Scientist: The target is the GIY-YIG catalytic domain protein from [Eubacterium] brachy.

Target sequence: MSVINYVYILECSDNTLYTGWTTDLKKRISAHNSGKGAKYTKSRLPVKLVYFESFSVENFKRTPTDFGCTDPAVRCKKAATAREYAIKKLSKKEKLKLMSGFKLPEDFR

Starting binder sequence: SFEKEFRRRARKFGEKEIDSIAEKVLKKSGGKKEKVEKELIKMSKKASLEDFLLIFELLAIVDYIQ

The two are predicted to dock like this:
């Protein structure tokens, strides 16, 4: 039940940006860089994690239950996938603005 | 009315930030359900994570009211 959903942005070797979603960020980045990720990134290796957002179940426990009484874990995933979709539609300039001020945690560098 | 119920439910969260976004969208949309929904989706596309989460909850309110 304590699954964390991540929405992330990779910088590809051609300086384009790729947006994805995963429940295991380190595993997914490793899959990308081993050529087992997405078709888009396979032709643009190596890729580098430059941004992510975490969606925890705790963020969704505050929703009033009279909104359909959906499991907070289900709402967490729905929010993360909706966010991924929104970020995918952003231009490169808009993604860079979103990422401004973001500092990659030590264990992802 | 949709506007009155939307505002009332947004206030149930007890957070000033969600109230602020709710009032902003009502002003821009004229208080009509379909326009409120469209404006919320538009606002969510470029939102910070914090604002996106509040907008996500407001969209749930829109879906609930009928």
């Amino acid at each position: 039940m304590s699954v964390i959903n991540y929405v992330y942005i990779l910088e590809c070797s051609d300086n384009t940006l790729y947006t994805g979603w995963t429940t295991d960020l380190k595993k997914r980045i490793s899959a990308h860089n081993s050529g087992k990720g997405a078709k888009y990134t396979k032709s643009r290796l190596p890729v580098k994690l430059v941004y992510f957002e975490s969606f925890s179940v705790e963020n969704f426990k505050r929703t009033p239950t009279d909104f359909g009484c959906t499991d907070p874990a289900v709402r967490c995933k729905k929010a993360a996938t909706a966010r991924e979709y929104a970020i995918k539609k952003l231009s490169k300039k808009e993604k860079l603005k979103l990422m401004s001020g973001f500092k990659l945690p030590e264990d992802f560098r | 009315s949709f506007e009155k119920e939307f505002r009332r439910r947004a206030r149930k969260f007890g957070e000033k930030e969600i109230d602020s976004i709710a009032e902003k969208v009502l002003k821009k949309s004229g208080g009509k359900k379909e326009k409120v929904e469209k404006e919320l989706i538009k606002m969510s596309k470029k939102a910070s994570l914090e604002d996106f989460l509040l907008i996500f909850e407001l969209l749930a309110i829109v879906d609930y009211i009928q």

All structures and binding outcomes here are computed, with effects judged from predicted complexes rather than measured.

What does F52L do in the binder's fourth helix?

Colleague: It underperforms in silico by a wide margin. The binder's Phe52 rests against Ala82 and Arg83 on a target helix, and with leucine the complex cannot be modelled reliably. A broad, flat ring probably covers this surface better than a smaller, branched side chain.

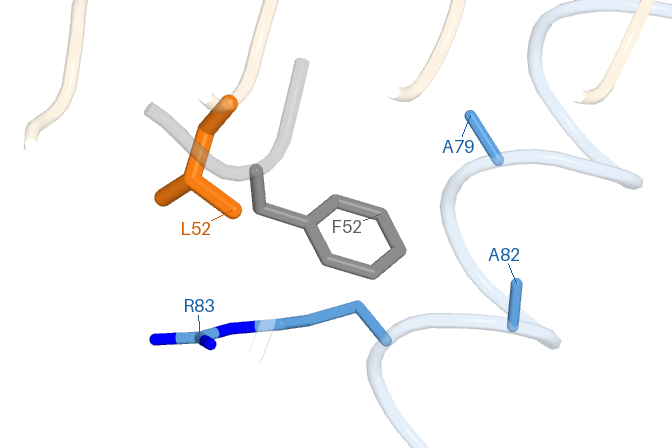
F52L near target Ala79, Ala82 and Arg83, with the old side chain gray, the new one orange and target residues blue. Here and below, any dashes link polar atoms that lie close in one sampled model; the discussion ignores those that don't recur across predictions.

Scientist: What about E15Y, in the loop after the first helix?

Colleague: The predicted effect is neutral. The binder's Glu15 forms a salt bridge with target Arg62, whereas tyrosine only grazes it, so that charge pair seems dispensable. The starting design remains our reference, the best so far.

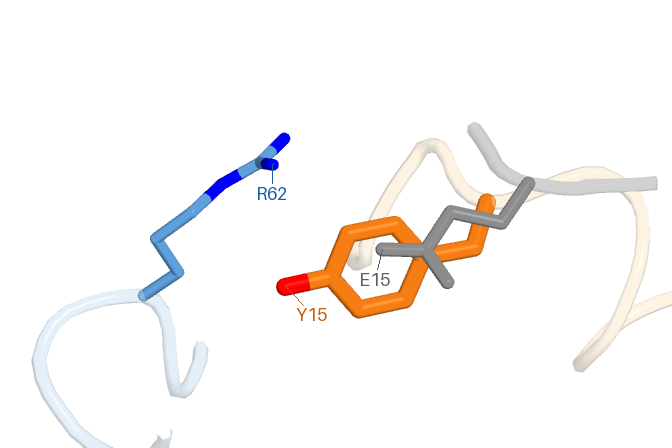
E15Y beside target Arg62.

Scientist: And F56L, in the fourth helix?

Colleague: It is predicted to diminish binding severely. The binder's Phe56 sits among target Phe60, Lys78 and Ala79, and leucine yields no trustworthy binding arrangement. An aromatic neighbor, a lysine's hydrocarbon stem and a methyl group make a nonpolar site that the ring probably fills more completely.

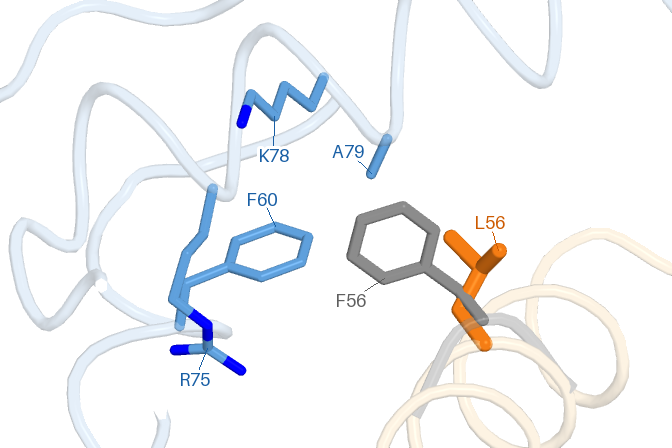
F56L with target Phe60, Arg75, Lys78 and Ala79.

Scientist: How does K46L fare, in the third helix?

Colleague: It ties with the reference in silico. The binder's Lys46 pairs with the charge of target Glu94, while leucine lies against Leu90 and Glu94. Nonpolar contact may make up for the lost salt bridge, but the reference stays.

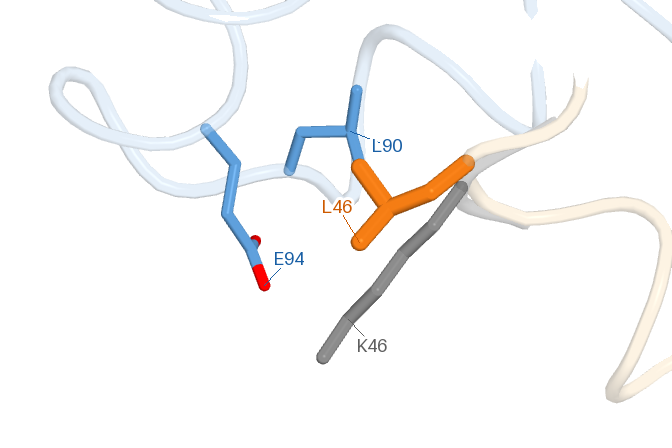
K46L beside target Leu90 and Glu94.

Scientist: What happens with L54A+Y64K, both in the fourth helix?

Colleague: Predicted binding is essentially unchanged. The binder's Leu54 only brushes target Arg62, and alanine makes no lasting contact. Its Tyr64 leans on target Asp66 and Phe67 and hydrogen-bonds to the Asp66 backbone, while lysine touches Phe67 and bonds to that backbone instead. The hydrogen bond from binder Glu57 to target Thr63 also disappears, with no net penalty.

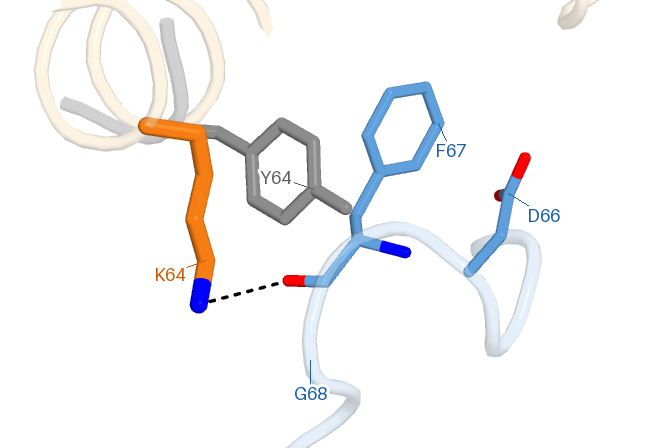
Y64K with target Asp66, Phe67 and Gly68.

Scientist: And E57G, in the same helix?

Colleague: That variant is inferior by the score. Glycine gives up the hydrogen bond to target Thr63 and hardly reaches Pro64. Salt bridges also vanish from binder Arg9 and Lys12 to target Asp66, and from binder Glu15 to target Arg62. Since the previous variant tolerates losing the Thr63 bond, the cost may lie in this wider loosening, perhaps because glycine destabilizes helices.

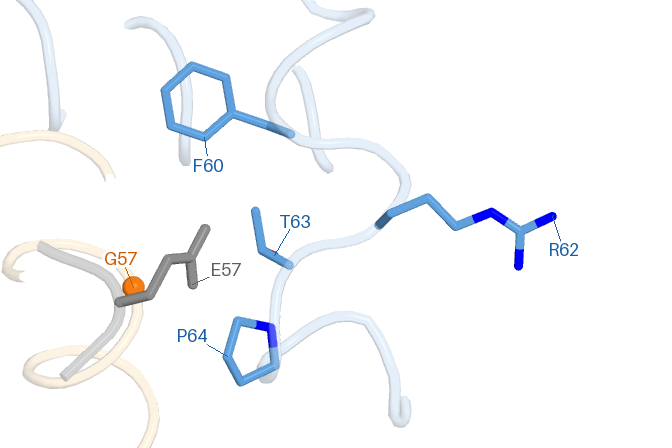
E57G with target Phe60, Arg62, Thr63 and Pro64.

Scientist: What comes of S48N+F52E?

Colleague: The predicted effect is strongly negative. In the reference, the binder's loop residue Ser48 skims target Arg83, and Phe52 covers Ala82 and Arg83. The variant has no dependable placement. The mutations are not separated, but F52L makes loss of the ring the likelier cause, even though glutamate could in principle pair with arginine.

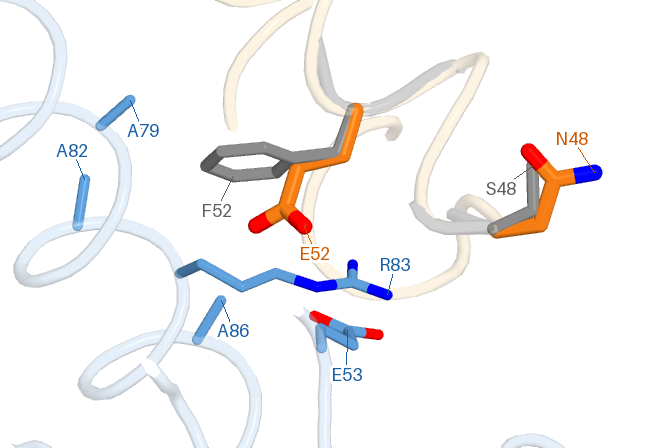
F52E and S48N, laid onto the earlier design's pose, with target Glu53, Ala79, Ala82, Arg83 and Ala86.

Scientist: How about F56I?

Colleague: It is far inferior by the score. As with leucine, no convincing complex emerges once the ring leaves target Phe60, Lys78 and Ala79. Hydrophobicity alone appears insufficient here, with the ring's size and shape probably mattering too.

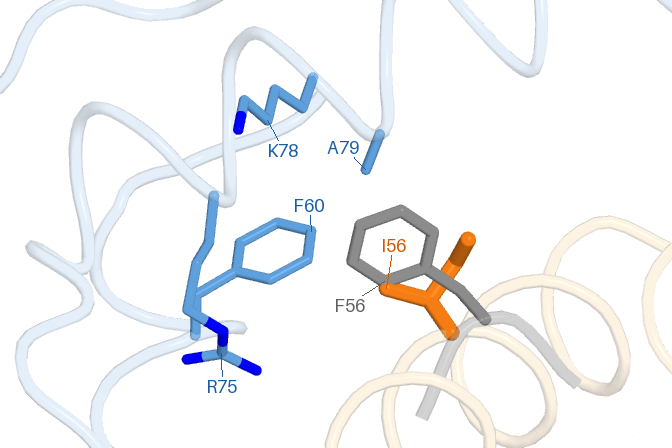
F56I with target Phe60, Arg75, Lys78 and Ala79.

Scientist: What does K46S+L53V do?

Colleague: The pair is predicted to impair binding. Serine drops the salt bridge to target Glu94. The binder's Leu53, in the fourth helix, spans target Phe55 and Phe60, but the shorter valine reaches only Phe60. Among other shifts, binder Phe56 loses target Phe60 and binder Arg9 loses target Asp66. Poorer filling between the phenylalanines is a plausible cause, though neither mutation is isolated.

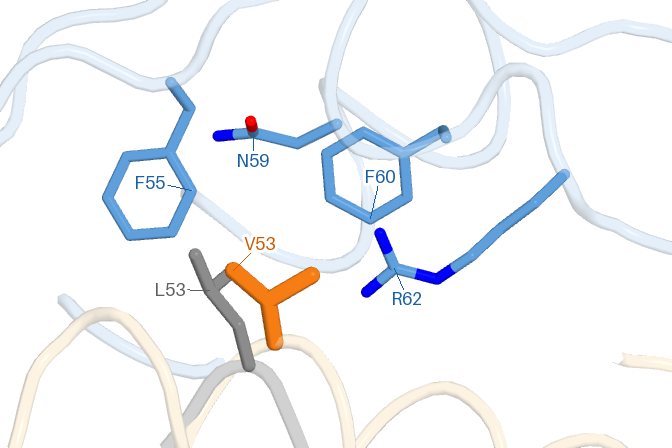
L53V with target Phe55, Asn59, Phe60 and Arg62.

Scientist: And L53Y alone?

Colleague: It underperforms in silico. Tyrosine keeps target Phe55 and hydrogen-bonds to Asn59 and the Ser54 backbone, but gives up Phe60. Binder Phe52 also picks up target Phe55 and Ala79. These additions apparently do not replace leucine's fit against both aromatic rings.

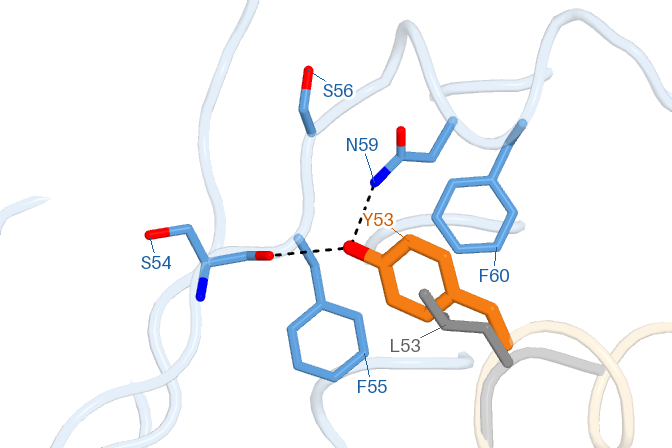
L53Y with target Ser54, Phe55, Ser56, Asn59 and Phe60.

Scientist: What is the result of G14Y+L49P?

Colleague: The predicted effect is negative. The binder's loop position 14 makes no persistent target contact with either residue. Its Leu49, at the start of the fourth helix, lies on Glu53 and Phe55 of a target strand, and proline retains only Glu53. That lost nonpolar contact could explain the result, but so could replacing a flexible loop glycine.

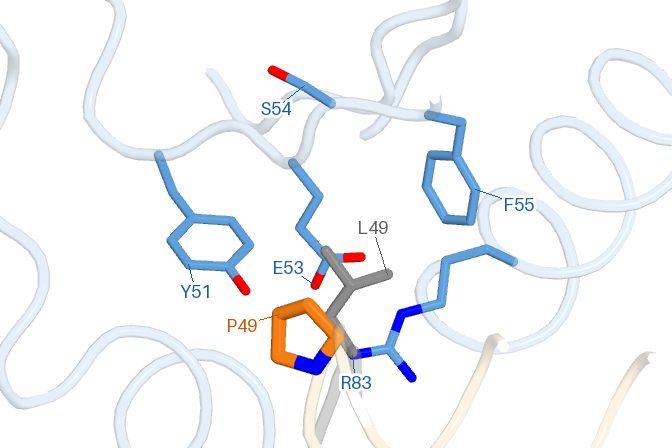
L49P with target Tyr51, Glu53, Ser54, Phe55 and Arg83.

Scientist: How does K45I fare, in the third helix?

Colleague: It outperforms the reference in silico. The binder's Lys45 only lightly touches target Ala86 and Leu90, whereas isoleucine settles against Ala86 and Lys89. A nonpolar side chain probably suits the alanine and the lysine's stem, and it removes a positive charge near Lys89. K45I is carried into the new reference.

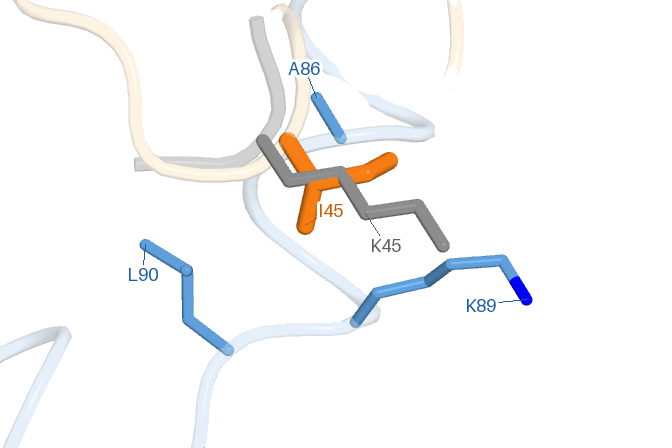
K45I with target Ala86, Lys89 and Leu90.

Scientist: What about K12R+L53N on that background?

Colleague: It is predicted to impair binding greatly. In the binder's first helix, arginine preserves Lys12's salt bridge to target Asp66. Asparagine, however, scarcely meets target Phe55 and Phe60, which Leu53 covers. Putting a polar amide in that nonpolar site is the likelier culprit, although the mutations come together.

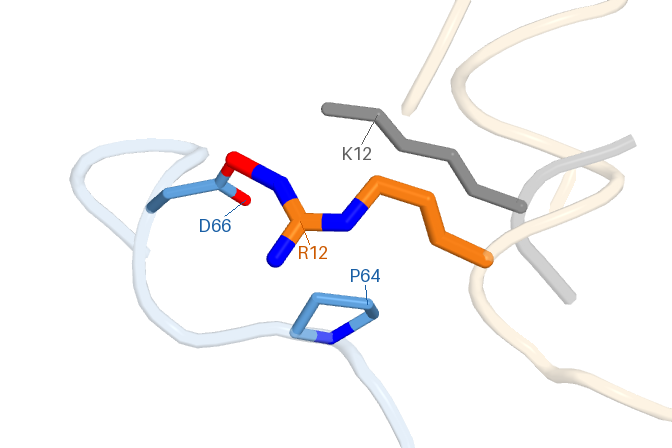
K12R with target Pro64 and Asp66.

Scientist: And F13W+E50K?

Colleague: This variant is superior by the score and becomes the reference. In the binder's first helix, Phe13 touches target Pro64, while the larger tryptophan extends along Arg62, Thr63 and Pro64, with a backbone hydrogen bond to Arg62. Binder Phe56 gains target Arg75, though binder Tyr64 loses target Asp66. Position 50, in the binder's fourth helix, has no stable target contact either way. Broader loop coverage is a plausible explanation, but the charge reversal may contribute.

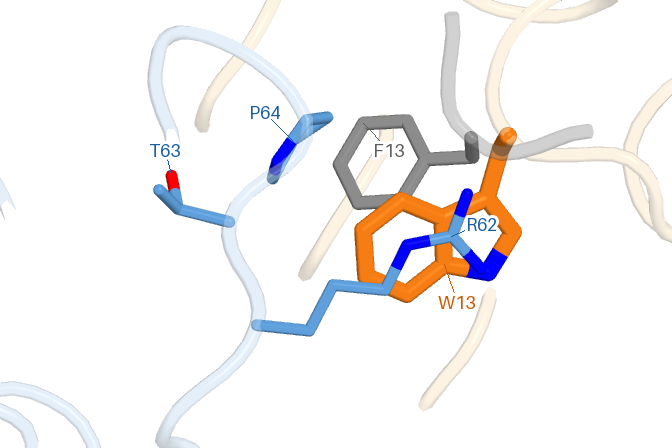
F13W with target Arg62, Thr63 and Pro64.

Scientist: What happens with E15D+A60T?

Colleague: It is predicted to diminish binding. In this reference, binder Glu15 no longer holds on to the target, and neither does aspartate. Ala60, in the binder's fourth helix, grazes target Pro64 and Thr65, while threonine reaches Phe67. Meanwhile, binder Trp13 loses its hydrogen bond to target Arg62, and binder Leu53 and Phe56 lose target Phe60 and Arg75, respectively. Those losses may outweigh the new contact.

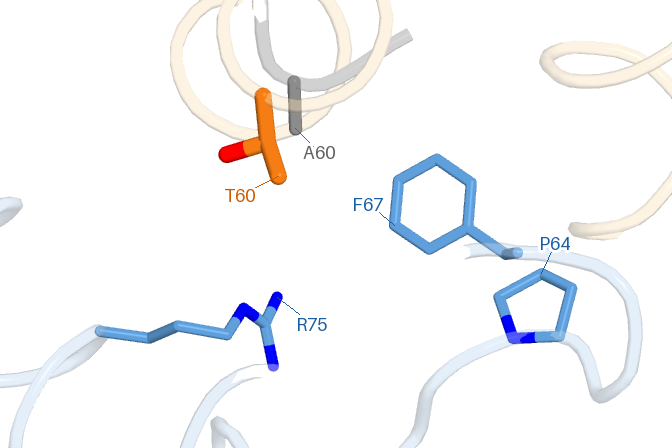
A60T with target Pro64, Phe67 and Arg75.

Scientist: And E15D by itself?

Colleague: It too underperforms in silico, so threonine is not needed for a decline. Position 15 still makes no lasting contact, yet the Trp13 hydrogen bond and the Phe56 contact with target Arg75 again disappear. The effect looks indirect, perhaps through the shape of the binder's loop.

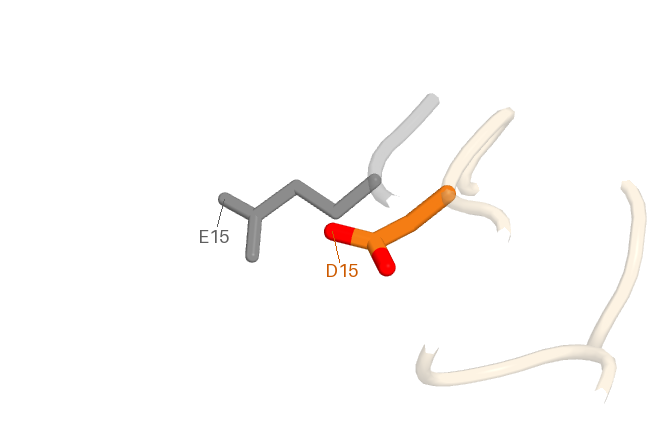
E15D, with no target residue close enough to be drawn.

Scientist: How does I18M+I45M turn out?

Colleague: It is predicted to boost binding, and both mutations enter the reference. Position 18, in the binder's second helix, has no regular target contact before or after. Met45 keeps isoleucine's contacts with target Ala86 and Lys89 and adds Tyr85. Its longer, flexible side chain may cover more of that helix, though an effect of Met18 within the binder cannot be excluded.

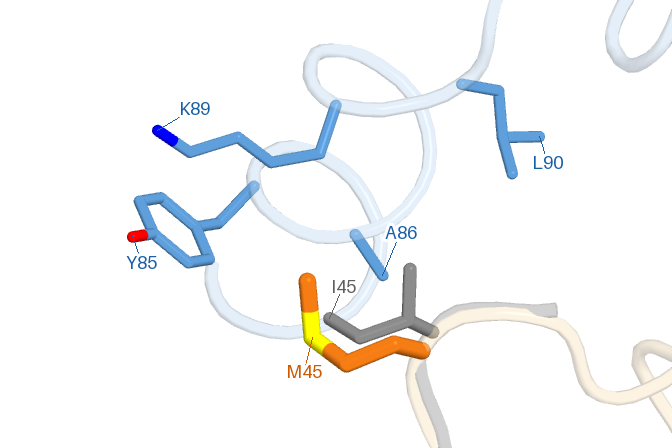
I45M with target Tyr85, Ala86, Lys89 and Leu90.

Scientist: What does K46A+F52W do?

Colleague: It falls far behind the reference in silico. Alanine gives up the salt bridge and side-chain contact with target Glu94, only brushing Leu90. Tryptophan keeps target Ala82 and Arg83 and adds Ala79, but binder Met45 loses target Tyr85 and Lys89. The bulkier ring may shift the binder. K46L suggests that the salt bridge is replaceable, but alanine offers little in exchange, so either mutation could contribute.

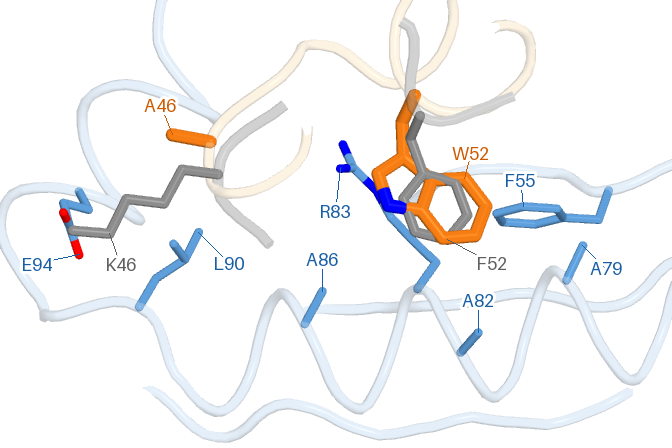
F52W and K46A with target Phe55, Ala79, Ala82, Arg83, Ala86, Leu90 and Glu94.

Scientist: And A47M+A60E?

Colleague: The variant is inferior by the score. In the binder's loop, methionine preserves Ala47's backbone hydrogen bond to target Arg83. Glutamate trades Ala60's contact with target Pro64 for salt bridges to Arg75 and Lys78. Binder Asp63 also pairs with target Lys78, while binder Phe56 loses target Arg75. The contacts do not clearly explain the decline, though exposed salt bridges often add little because water competes for the charges.

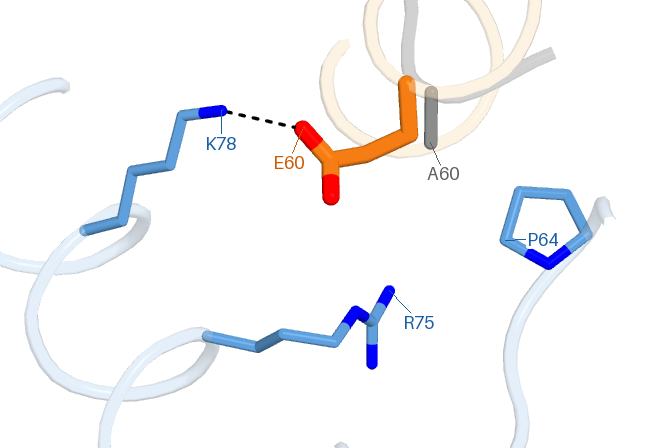
A60E with target Pro64, Arg75 and Lys78.

Scientist: Which design is best overall?

Colleague: The one carrying F13W+I18M+K45M+E50K, with Met45 reached by way of isoleucine. It greatly outperforms the starting design in silico, and its interface is predicted with confidence.

Final binder sequence: SFEKEFRRRARKWGEKEMDSIAEKVLKKSGGKKEKVEKELIKMSMKASLKDFLLIFELLAIVDYIQ

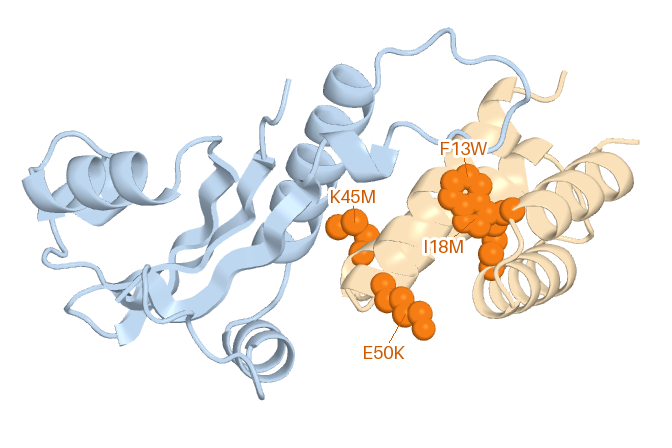
The whole final complex, with the target pale blue, the binder pale orange and side chains that differ from the start as orange spheres.

Scientist: So what does this target want from a binder?

Colleague: The predictions favor a nonpolar core on the binder's fourth helix: Phe52 against target Ala82 and Arg83, Phe56 among Phe60, Arg75, Lys78 and Ala79, and Leu53 across Phe55 and Phe60. Binder Leu49 extends it onto target Glu53 and Phe55.

On one flank, they favor a nonpolar residue at binder position 45, with methionine reaching target Tyr85, Ala86 and Lys89. On the other, the best design lays Trp13 along target Arg62 to Pro64. Both methionine and tryptophan arrive with a second mutation, so their individual credit is uncertain.

Around this, binder Arg9 and Lys12 pair with target Asp66, Glu57 with target Arg75, and Lys46 with target Glu94, while the binder's Ala47 bonds through its backbone to target Arg83. Binder positions 46, 54 and 64 each tolerate a substitution in the starting design.

The predictions argue against replacing either core phenylalanine or Leu53, and against glycine at binder position 57 or aspartate at 15. Added hydrogen bonds and salt bridges do not guarantee better predicted binding, so keep the core's fit and extend nonpolar contact at its edges.